The target was 6-carboxy-5,6,7,8-tetrahydropterin synthase from Bdellovibrionales, possibly a single domain of it: MTKISLSRRSYFSAAHRYYNKQWTEEINKKVFGLCYSEKGHGHNYILDTFVSGPVNKDTGMIINLIDLDALLKNFVNILDHKHLNFDLPYFKTIIPTTENIAGFCFKEIKTLLKDNALSIQLEQIRLYENQDLWVDIINE

The starting antibody Fv, numbered sequentially along its heavy chain (HC) and light chain (LC), was: VH: QVQLQQSGAELVKPGASVKLSCKASGYTFTDYDMNWVRQRPEQGLEWIGWIVPSNGNTQYNEKFKGKATLTTDTSSSTAYMQLSRLTSEDSAVYFCARSEGPGTPVYWGQGTLVTVSA VL: DIVMTQSPATLSVTPGDRVSLSCRASQSVSPLVHWYQQKSHESPRLLIKYAVFRYSGIPSRFSGSGSGSDFTLSINSVEPEDVGVYYCQNETQSTVTFGAGTKLELK

This is the structural model for those sequences.
């Protein structure tokens, strides 16, 4: 049976800083380099969301894109124009690396799909920090 | 199912300390933050602070620094709050509440009534 | 610190009414606002998270809207079991702040 996966692209801009509170300043600077800067730095993230589900025989669609787009727009607003270390409790104790930001996105989108009674599965997300660097999280 | 079972009511004298407990079940205790919230008689909800069970990190409402101390015992899946130097202003119901997602208390305990009376 | 101001303080309603409860933040907090219902002698119950997302199991008559510093909880047809106090909550800046609440009561 062929599995059909639908993807939608979303965008947000966020600032972050990498540091481990349990390390000395010297160790943090050695490990994180410029990412340790107290002022932080920002990226224009690209988030690709991949969903699957049965194709509705009456509409020919897995999901109405208006509904998916609304959910994703509201989701990225959680992160958009935020300083992740300061504005989001999740990143108070979790270093907001691309891997960890992708993890947050995957967990929250999966929950939001479930909570909004959407009968689709989250298959994968891909989070780009820039056009050359991305992280994939795949639902196993 | 997620359950938070709080310790029983406390009647204490001014100046005393009390330690309240919140036993969690139905989930992996170390995966989620635990919040504590106060509700004085006929008053709204006041956030006291949260604790991260996996590493012991805390964040407090400035109003409660020095009043409340949050701890956990991961082996018993129990969160604790010690309230010190109690006054009549501390008489209230105290809730524990587990977050689901960042900063969103969702699963609440039944509350513990603390009465401070001479 | 961010202050969450709810209005009205009390709202008297008849079953079937369409009502709106207001929550205003002292600065832009969008969309990090959540809504809770607390019935008499019960623990709070999450209704809406991130301003617009209805939590699992919450009846469709409840909806959330707003952005920036202004947020609204709407009940499109009030039922008798909706009596209680409604709180908005902000999580911006890694802290949790509740509004003073709006009491919904039957006329």
């Amino acid at each position: 049976m062929t599995k059909i996966s639908l993807s939608r692209r979303s965008y947000f801009s966020a600032a972050h800083r990498y540091y481990n509170k349990q390390w000395t300043e010297e160790i943090n600077k050695k490990v994180f380099g410029l990412c340790y800067s107290e002022k932080g730095h920002g990226h224009n993230y690209i988030l690709d969301t991949f969903v699957s589900g049965p194709v509705n025989k009456d509409t020919g669609m897995i999901i109405n894109l208006i509904d998916l787009d609304a959910l994703l727009k509201n989701f990225v607003n959680i992160l958009d124009h935020k300083h992740l270390n300061f504005d989001l409790p999740y990143f108070k104790t979790i270093i907001p690396t691309t891997e960890n930001i992708a993890g947050f996105c995957f967990k929250e989108i999966k929950t939001l799909l479930k909570d909004n009674a959407l009968s689709i599965q989250l298959e994968q997300i891909r989070l780009y920090e820039n056009q050359d660097l991305w992280v994939d999280i795949i639902n196993e | 199912q997620v359950q938070l079972q709080q310790s029983g009511a406390e009647l204490v004298k001014p100046g005393a300390s009390v330690k309240l407990s919140c036993k969690a079940s139905g989930y992996t205790f170390t995966d989620y933050d635990m919040n504590w919230v106060r509700q004085r008689p006929e008053q709204g909800l006041e956030w006291i602070g949260w604790i991260v069970p996996s590493n012991g990190n805390t964040q407090y409402n400035e109003k409660f620094k020095g009043k409340a101390t949050l701890t956990t015992d991961t082996s018993s899946s129990t969160a604790y709050m010690q309230l010190s130097r109690l006054t009549s202003e501390d008489s209230a119901v105290y809730f524990c509440a587990r977050s689901e997602g960042p900063g969103t208390p969702v699963y609440w305990g039944q509350g513990t009534l603390v009465t401070v009376s001479a | 610190d961010i202050v969450m101001t709810q209005s009205p303080a009390t709202l008297s309603v008849t079953p079937g009414d369409r009502v709106s409860l207001s929550c205003r933040a002292s600065q832009s907090v969008s969309p990090l606002v959540h809504w809770y219902q607390q019935k008499s002698h019960e623990s709070p119950r999450l209704l809406i998270k991130y301003a617009v997302f209805r939590y699992s199991g919450i009846p469709s008559r409840f909806s959330g809207s707003g952005s920036g510093s202004d947020f609204t909880l709407s009940i499109n047809s009030v039922e008798p079991e909706d009596v209680g106090v409604y709180y908005c909550q902000n999580e911006t800046q890694s802290t949790v702040t509740f509004g003073a609440g709006t009491k919904l009561e039957l006329k």

All structures and binding effects below were computed, and experiments might show something different.

The first mutant carried LC Phe53→Asn and LC Tyr55→Arg in CDR-L2. The starting design could not be placed reliably on the target, so neither old residue had known contacts. The predicted verdict was an impaired binder. The mutant could not be placed either, leaving the cost of replacing two aromatic rings unexplained.

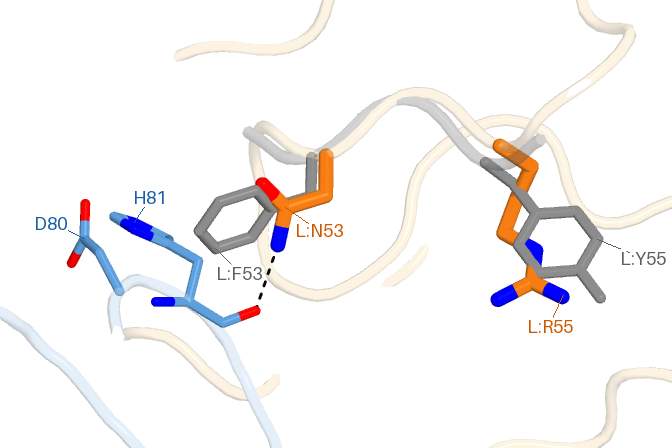
LC Phe53→Asn and LC Tyr55→Arg are superposed near target Asp80 and His81, with old side chains gray, new ones orange and target residues blue. Here and below, any dashes link polar atoms that lie close in one sampled model; the text follows the consensus of the predictions, so the two can differ.

HC Asn57→Ile in CDR-H2 was paired with LC Glu91→Lys in CDR-L3, again at positions without known partners. Predicted affinity was lower than that of the running best, still the starting design. One edit added hydrophobic surface and the other reversed a charge, but no dependable pose emerged to show which mattered.

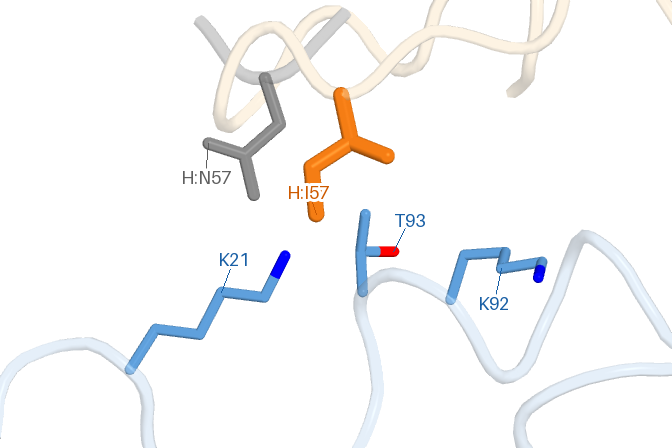
HC Asn57→Ile is shown with target Lys21, Lys92 and Thr93.

Next came LC Arg54→Lys in CDR-L2 and LC Glu91→Tyr, replacing two charged residues whose contacts were undefined. Computed affinity worsened. The first edit kept a positive charge and the second traded an acid for a ring, but the binding mode remained too uncertain to interpret.

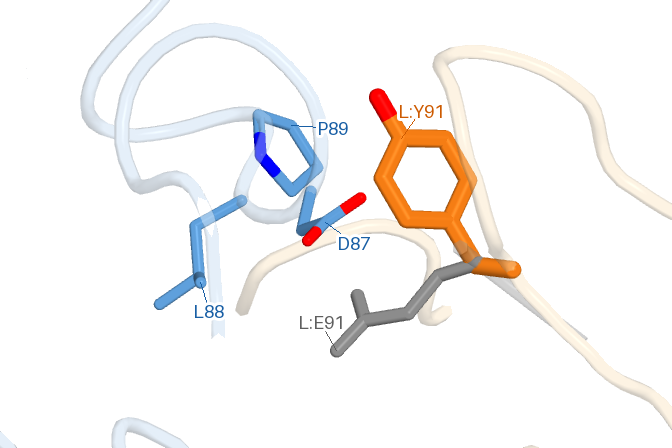
LC Glu91→Tyr is shown with target Asp87, Leu88 and Pro89.

LC Pro31→Trp in CDR-L1 and LC Gln93→Tyr in CDR-L3 put large aromatic groups at two sites with no established contacts. With them in place, the binder was predicted to hold the target more loosely. The added bulk did not settle it into a credible pose.

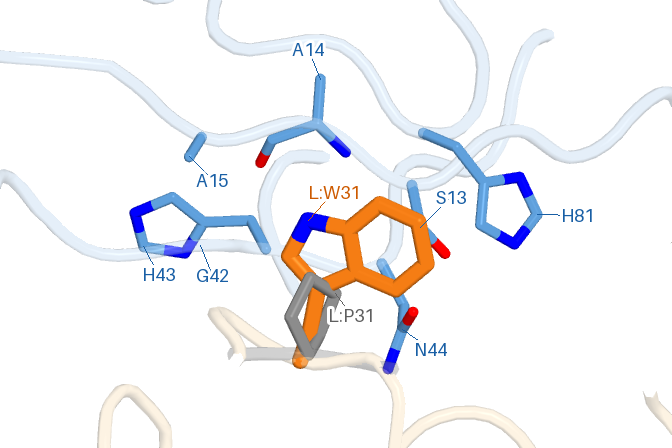
LC Pro31→Trp is superposed near target Ser13, Ala14, Ala15, His43, Asn44 and His81.

Another mutant combined LC Leu32→Phe in CDR-L1 with LC Ser94→Gly in CDR-L3, whose original partners were likewise unknown. It was modelled as a poorer binder. Glycine can make a loop more flexible, but with the complex still unresolved, neither edit could be blamed.

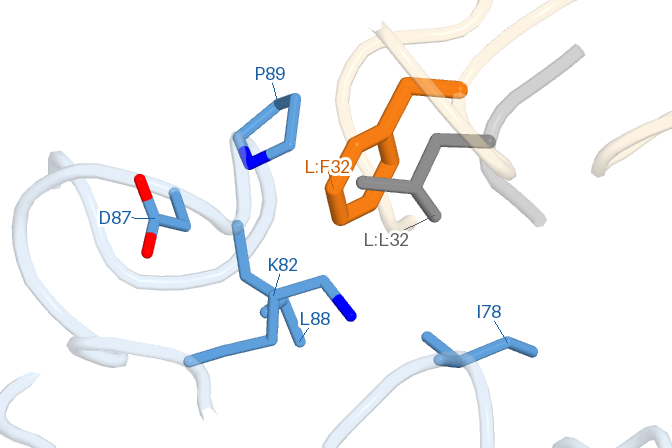
LC Leu32→Phe is shown with target Ile78, Lys82, Asp87, Leu88 and Pro89.

LC Pro31→Leu and LC Leu32→Tyr changed adjacent CDR-L1 residues, neither with assignable contacts. Affinity appeared lower in the prediction than for the running best. The edits removed proline's backbone restraint and enlarged its neighbour, though no trustworthy structure linked either change to the loss.

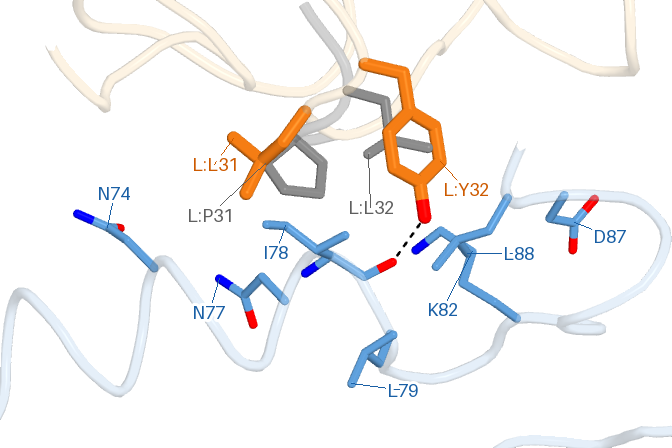
LC Pro31→Leu and LC Leu32→Tyr are shown with target Asn74, Asn77, Ile78, Lys82, Asp87 and Leu88.

LC Pro31→Lys and LC Ser94→Asn were then tested, still without any picture of what the old residues touched. Predicted affinity declined, and the pose stayed uncertain. LC Pro31 had now given way to aromatic, aliphatic and basic side chains without benefit, although always alongside another edit.

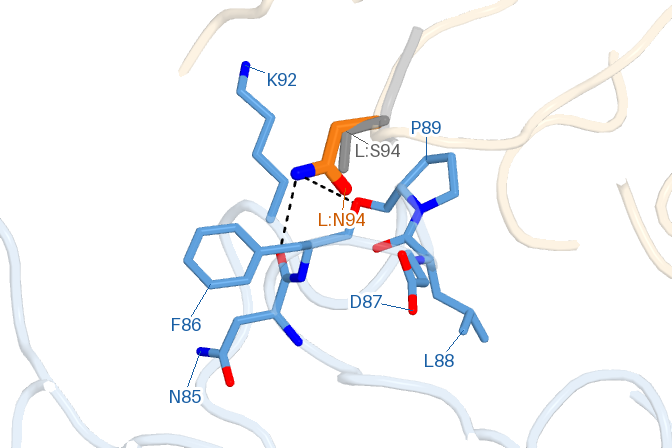
LC Ser94→Asn is shown with target Asn85, Phe86, Asp87, Leu88, Pro89 and Lys92.

HC Asn55→Asp in CDR-H2 and HC Gly101→Tyr in CDR-H3 altered two more residues of unknown role. Once these edits were made, the binder was predicted to bind more tightly, and the mutant became the running best. It also took up a well-defined pose, in which HC Tyr101 lay against Tyr90 in a target loop and HC Asp55 made no lasting contact. A ring offers packing surface that glycine lacks, which plausibly helped, but the two edits were not separated.

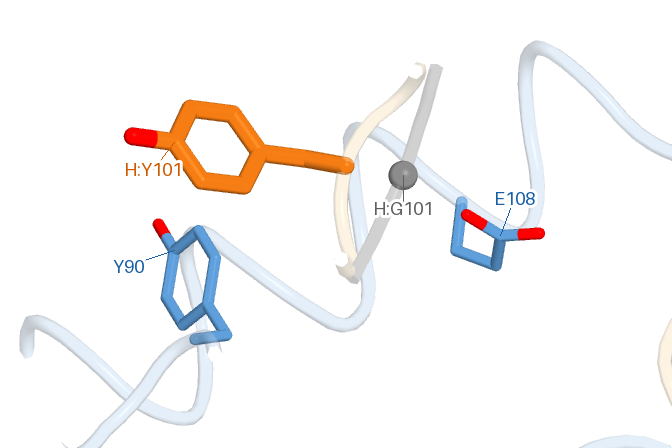
HC Gly101→Tyr is shown with target Tyr90 and Glu108.

The following mutant carried LC Leu32→Glu and LC Phe53→Thr. The leucine had grazed target Ile78, Lys82 and Asp87, while the phenylalanine had rested on the target's helical Asn74, Phe75 and Leu112. The prediction was a severely impaired binder, and the defined pose was lost. Threonine probably could not cover the largely hydrophobic patch as the ring had, and glutamate may have been repelled by target Asp87.

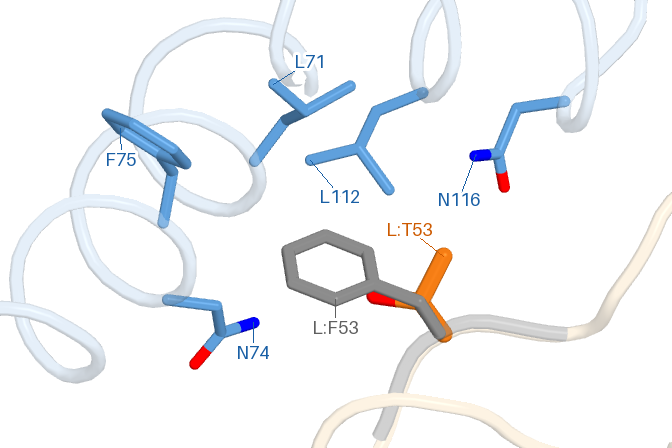
LC Phe53→Thr is superposed near target Leu71, Asn74, Phe75, Leu112 and Asn116.

HC Tyr101→Glu replaced the ring that lay on target Tyr90, and LC Thr92→Ser trimmed a CDR-L3 residue that only brushed target Asp87. Predicted affinity was higher than that of the running best, and both edits were carried forward. HC Glu101 packed against Lys107 on a target helix and formed a salt bridge with it, despite lying close to the like-charged target Glu108. LC Ser92 still only brushed target Asp87. Elsewhere, HC Trp50 gained packing on target Pro89, and LC Leu32 on target Lys82. The charge pair was the most evident reason for the gain, though the serine may have contributed.

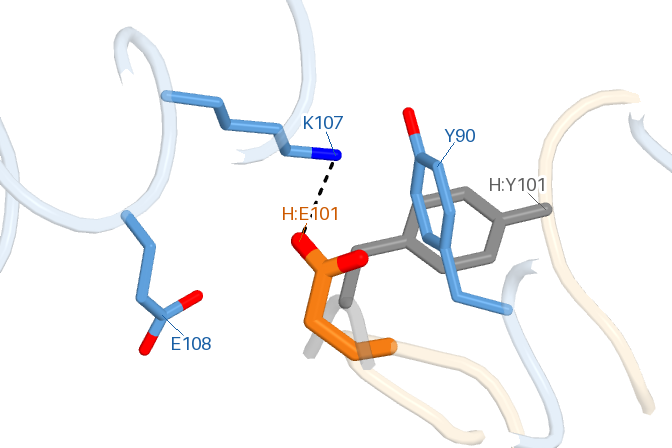
HC Tyr101→Glu is shown with target Tyr90, Lys107 and Glu108.

HC Gly103→Asn in CDR-H3 and LC Glu91→Arg both concerned Pro89 in the target loop, which the glycine had skimmed and the glutamate had packed against. Computed affinity worsened sharply, and no reliable pose remained. Two larger side chains may have crowded the same proline, or the charge reversal may have been poorly tolerated.

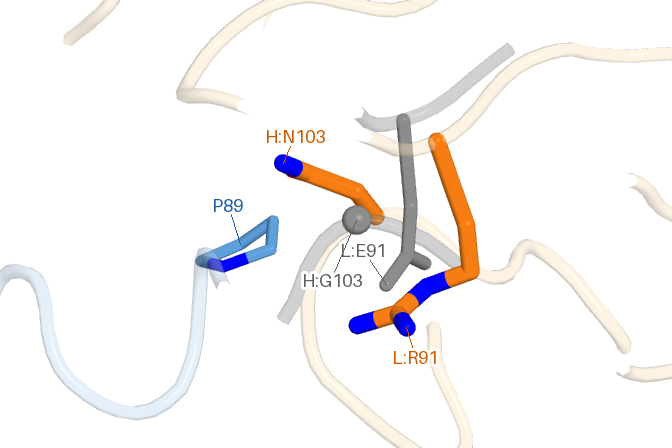
HC Gly103→Asn and LC Glu91→Arg are shown with target Pro89.

HC Pro102→Thr in CDR-H3 was combined with LC Gln93→Ala. The proline had packed on target Pro89 and Tyr90, and the glutamine had made a backbone-to-backbone hydrogen bond with target Asp87. With these edits, the binder was predicted to bind far more tightly, and the mutant became the running best. HC Thr102 packed on target Tyr90, Phe104 and Glu108 and hydrogen-bonded to that glutamate. LC Ala93 made its backbone bond with target Phe86 instead, and packed on target Phe86 and Lys92.

The surroundings shifted as well. HC Asp33 gained a salt bridge with target Lys92, HC Trp50 moved its packing from target Pro89 to that lysine, and LC Leu32 reached target Leu88. HC Glu101 was no longer close to target Glu108. Threonine supplies a hydrogen-bond donor that proline lacks, and the smaller alanine may have let CDR-L3 sit closer, but neither edit could be credited alone.

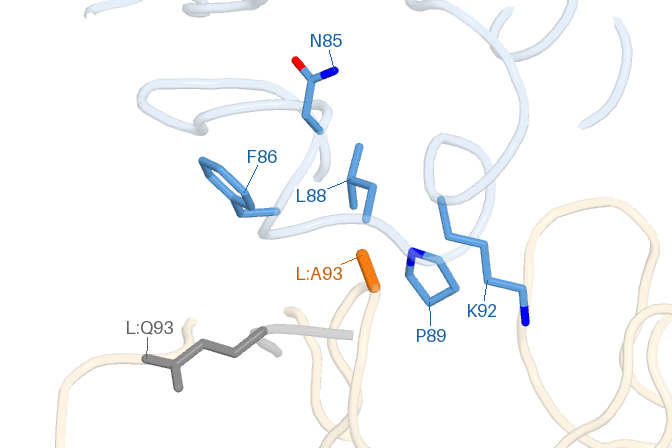
LC Gln93→Ala is superposed near target Asn85, Phe86, Leu88, Pro89 and Lys92.

HC Asp31→Glu lengthened a CDR-H1 residue with no persistent target contact, while HC Gly103→Asn replaced the glycine skimming target Pro89. The predicted result was a weaker binder. HC Glu31 found no partner, and HC Asn103 packed on target Pro89, but HC Glu101 lost both its packing and its salt bridge with target Lys107. The asparagine may have reshaped CDR-H3, gaining a small contact at the expense of a more valuable one.

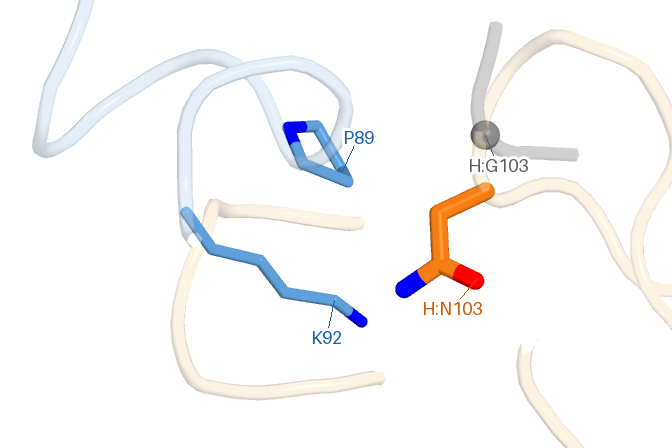
HC Gly103→Asn is shown with target Pro89 and Lys92.

HC Asn57→Asp was tested with LC Pro31→Lys. The asparagine had lightly touched target Thr93, and the proline had sat against the target's helical Asn77 and Ile78. Modelled affinity was much lower than that of the running best. Yet new contacts formed: HC Asp57 made a salt bridge with target Lys21, HC Val52 packed on target Thr93, and LC Lys31 packed on target Asn74 and Asn77, hydrogen-bonding to the former. LC Ser30 exchanged its backbone hydrogen bond to target Lys82 for a bond to the backbone of target Asn77. However, position 31 of the LC no longer packed on target Ile78, and HC Glu101 again lost target Lys107. The binder seemed to have shifted, with the new polar contacts failing to repay those lost.

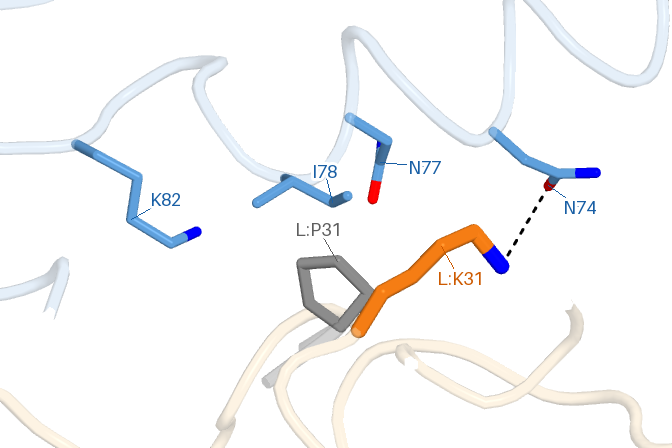
LC Pro31→Lys is shown with target Asn74, Asn77, Ile78 and Lys82.

LC Pro31→Lys was also paired with LC Ser94→Tyr, replacing the proline on target Asn77 and Ile78 and a serine without a regular partner. Predicted affinity fell steeply, and the binder could no longer be placed with confidence. A flexible, charged lysine may be a poor substitute for a compact ring against isoleucine, although the tyrosine could also have interfered.

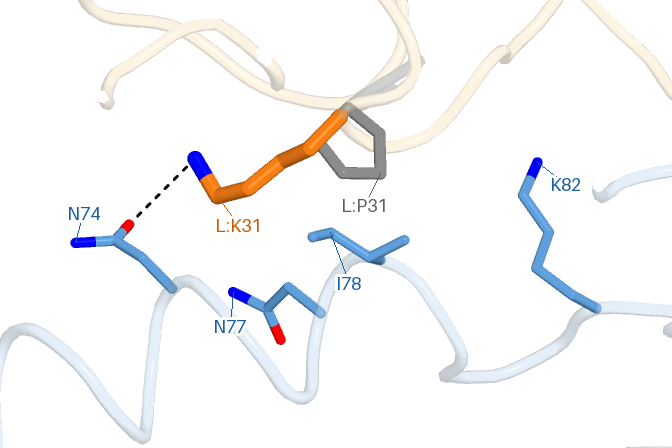
LC Pro31→Lys is shown beside target Asn74, Asn77, Ile78 and Lys82.

HC Gly103→Asn and LC Glu91→Arg were tried again on the current running best, where the glycine still skimmed target Pro89 and the glutamate still packed on it. So edited, the binder was expected to bind far more loosely. This time a pose persisted. Both new residues packed on target Pro89, and HC Asn103 hydrogen-bonded to its backbone, but LC Arg91 brought a positive charge close to target Lys92. HC Glu101 lost its hold on target Lys107, and LC Leu32 its packing on target Lys82. Repulsion between like charges probably compounded a disturbance of CDR-H3.

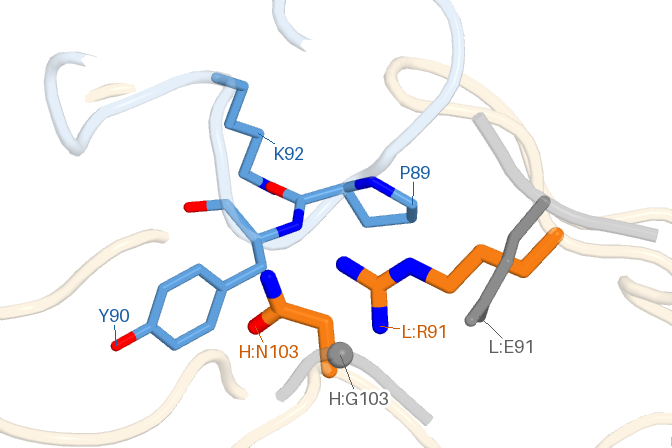
HC Gly103→Asn and LC Glu91→Arg are shown with target Pro89, Tyr90 and Lys92.

HC Gly103→Asn was then combined with LC Pro31→Lys, altering the light contact with target Pro89 and the packing on target Asn77 and Ile78. The computed verdict was a greatly impaired binder, with no dependable pose. Every mutant containing either edit had fared worse, suggesting that glycine and proline helped shape their loops, though neither edit was ever tested alone.

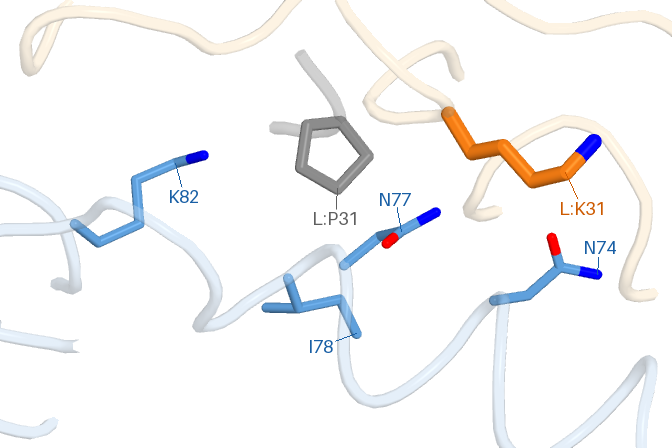
LC Pro31→Lys is drawn with target Asn74, Asn77, Ile78 and Lys82.

The best design overall carried HC Asn55→Asp, HC Gly101→Glu, HC Pro102→Thr, LC Thr92→Ser and LC Gln93→Ala. It had a confidently modelled interface and was predicted to bind far better than the starting design.

Its sequence was: VH: QVQLQQSGAELVKPGASVKLSCKASGYTFTDYDMNWVRQRPEQGLEWIGWIVPSDGNTQYNEKFKGKATLTTDTSSSTAYMQLSRLTSEDSAVYFCARSEETGTPVYWGQGTLVTVSA VL: DIVMTQSPATLSVTPGDRVSLSCRASQSVSPLVHWYQQKSHESPRLLIKYAVFRYSGIPSRFSGSGSGSDFTLSINSVEPEDVGVYYCQNESASTVTFGAGTKLELK

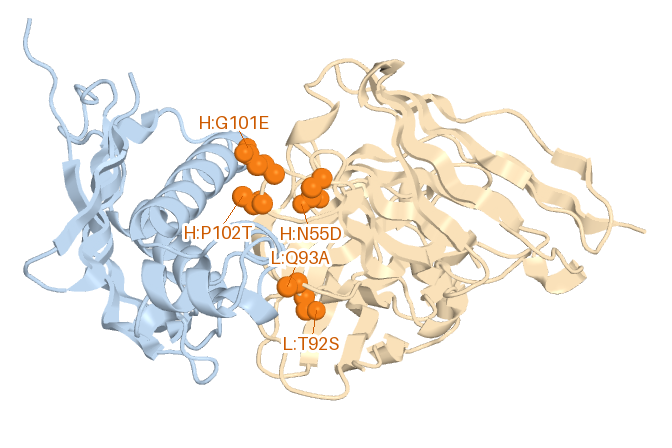
The whole final complex is shown with the target pale blue, the binder pale orange and the side chains that differ from the start as orange spheres.

On the target's helices, the predictions favored hydrophobic cover combined with matched charges. The ring of LC Phe53 covered target Leu71, Asn74, Phe75 and Leu112, while LC Pro31 and LC Tyr50 packed on target Ile78. An acid at HC position 101 paired with target Lys107, and the framework residue LC Lys49 paired with target Glu108 and Asp115. A small hydrogen-bond donor, HC Thr102, suited target Tyr90, Phe104 and Glu108.

Along the target stretch from Lys82 to Lys92, they favored close packing and backbone hydrogen bonds. LC Ser30 bonded to target Lys82, LC Leu32 packed on target Lys82, Asp87 and Leu88, and the small LC Ala93 fitted against target Phe86. LC Glu91 rested on target Pro89, while target Lys92 was met by an acid, HC Asp33, and an aromatic ring, HC Trp50.

With the caveat that all edits came in pairs, the predictions argued against a positive charge at LC position 91, a small polar residue in place of LC Phe53, and the replacement of LC Pro31, LC Leu32 or HC Gly103. They did not favor new contacts gained at the cost of existing ones, particularly the salt bridge to target Lys107.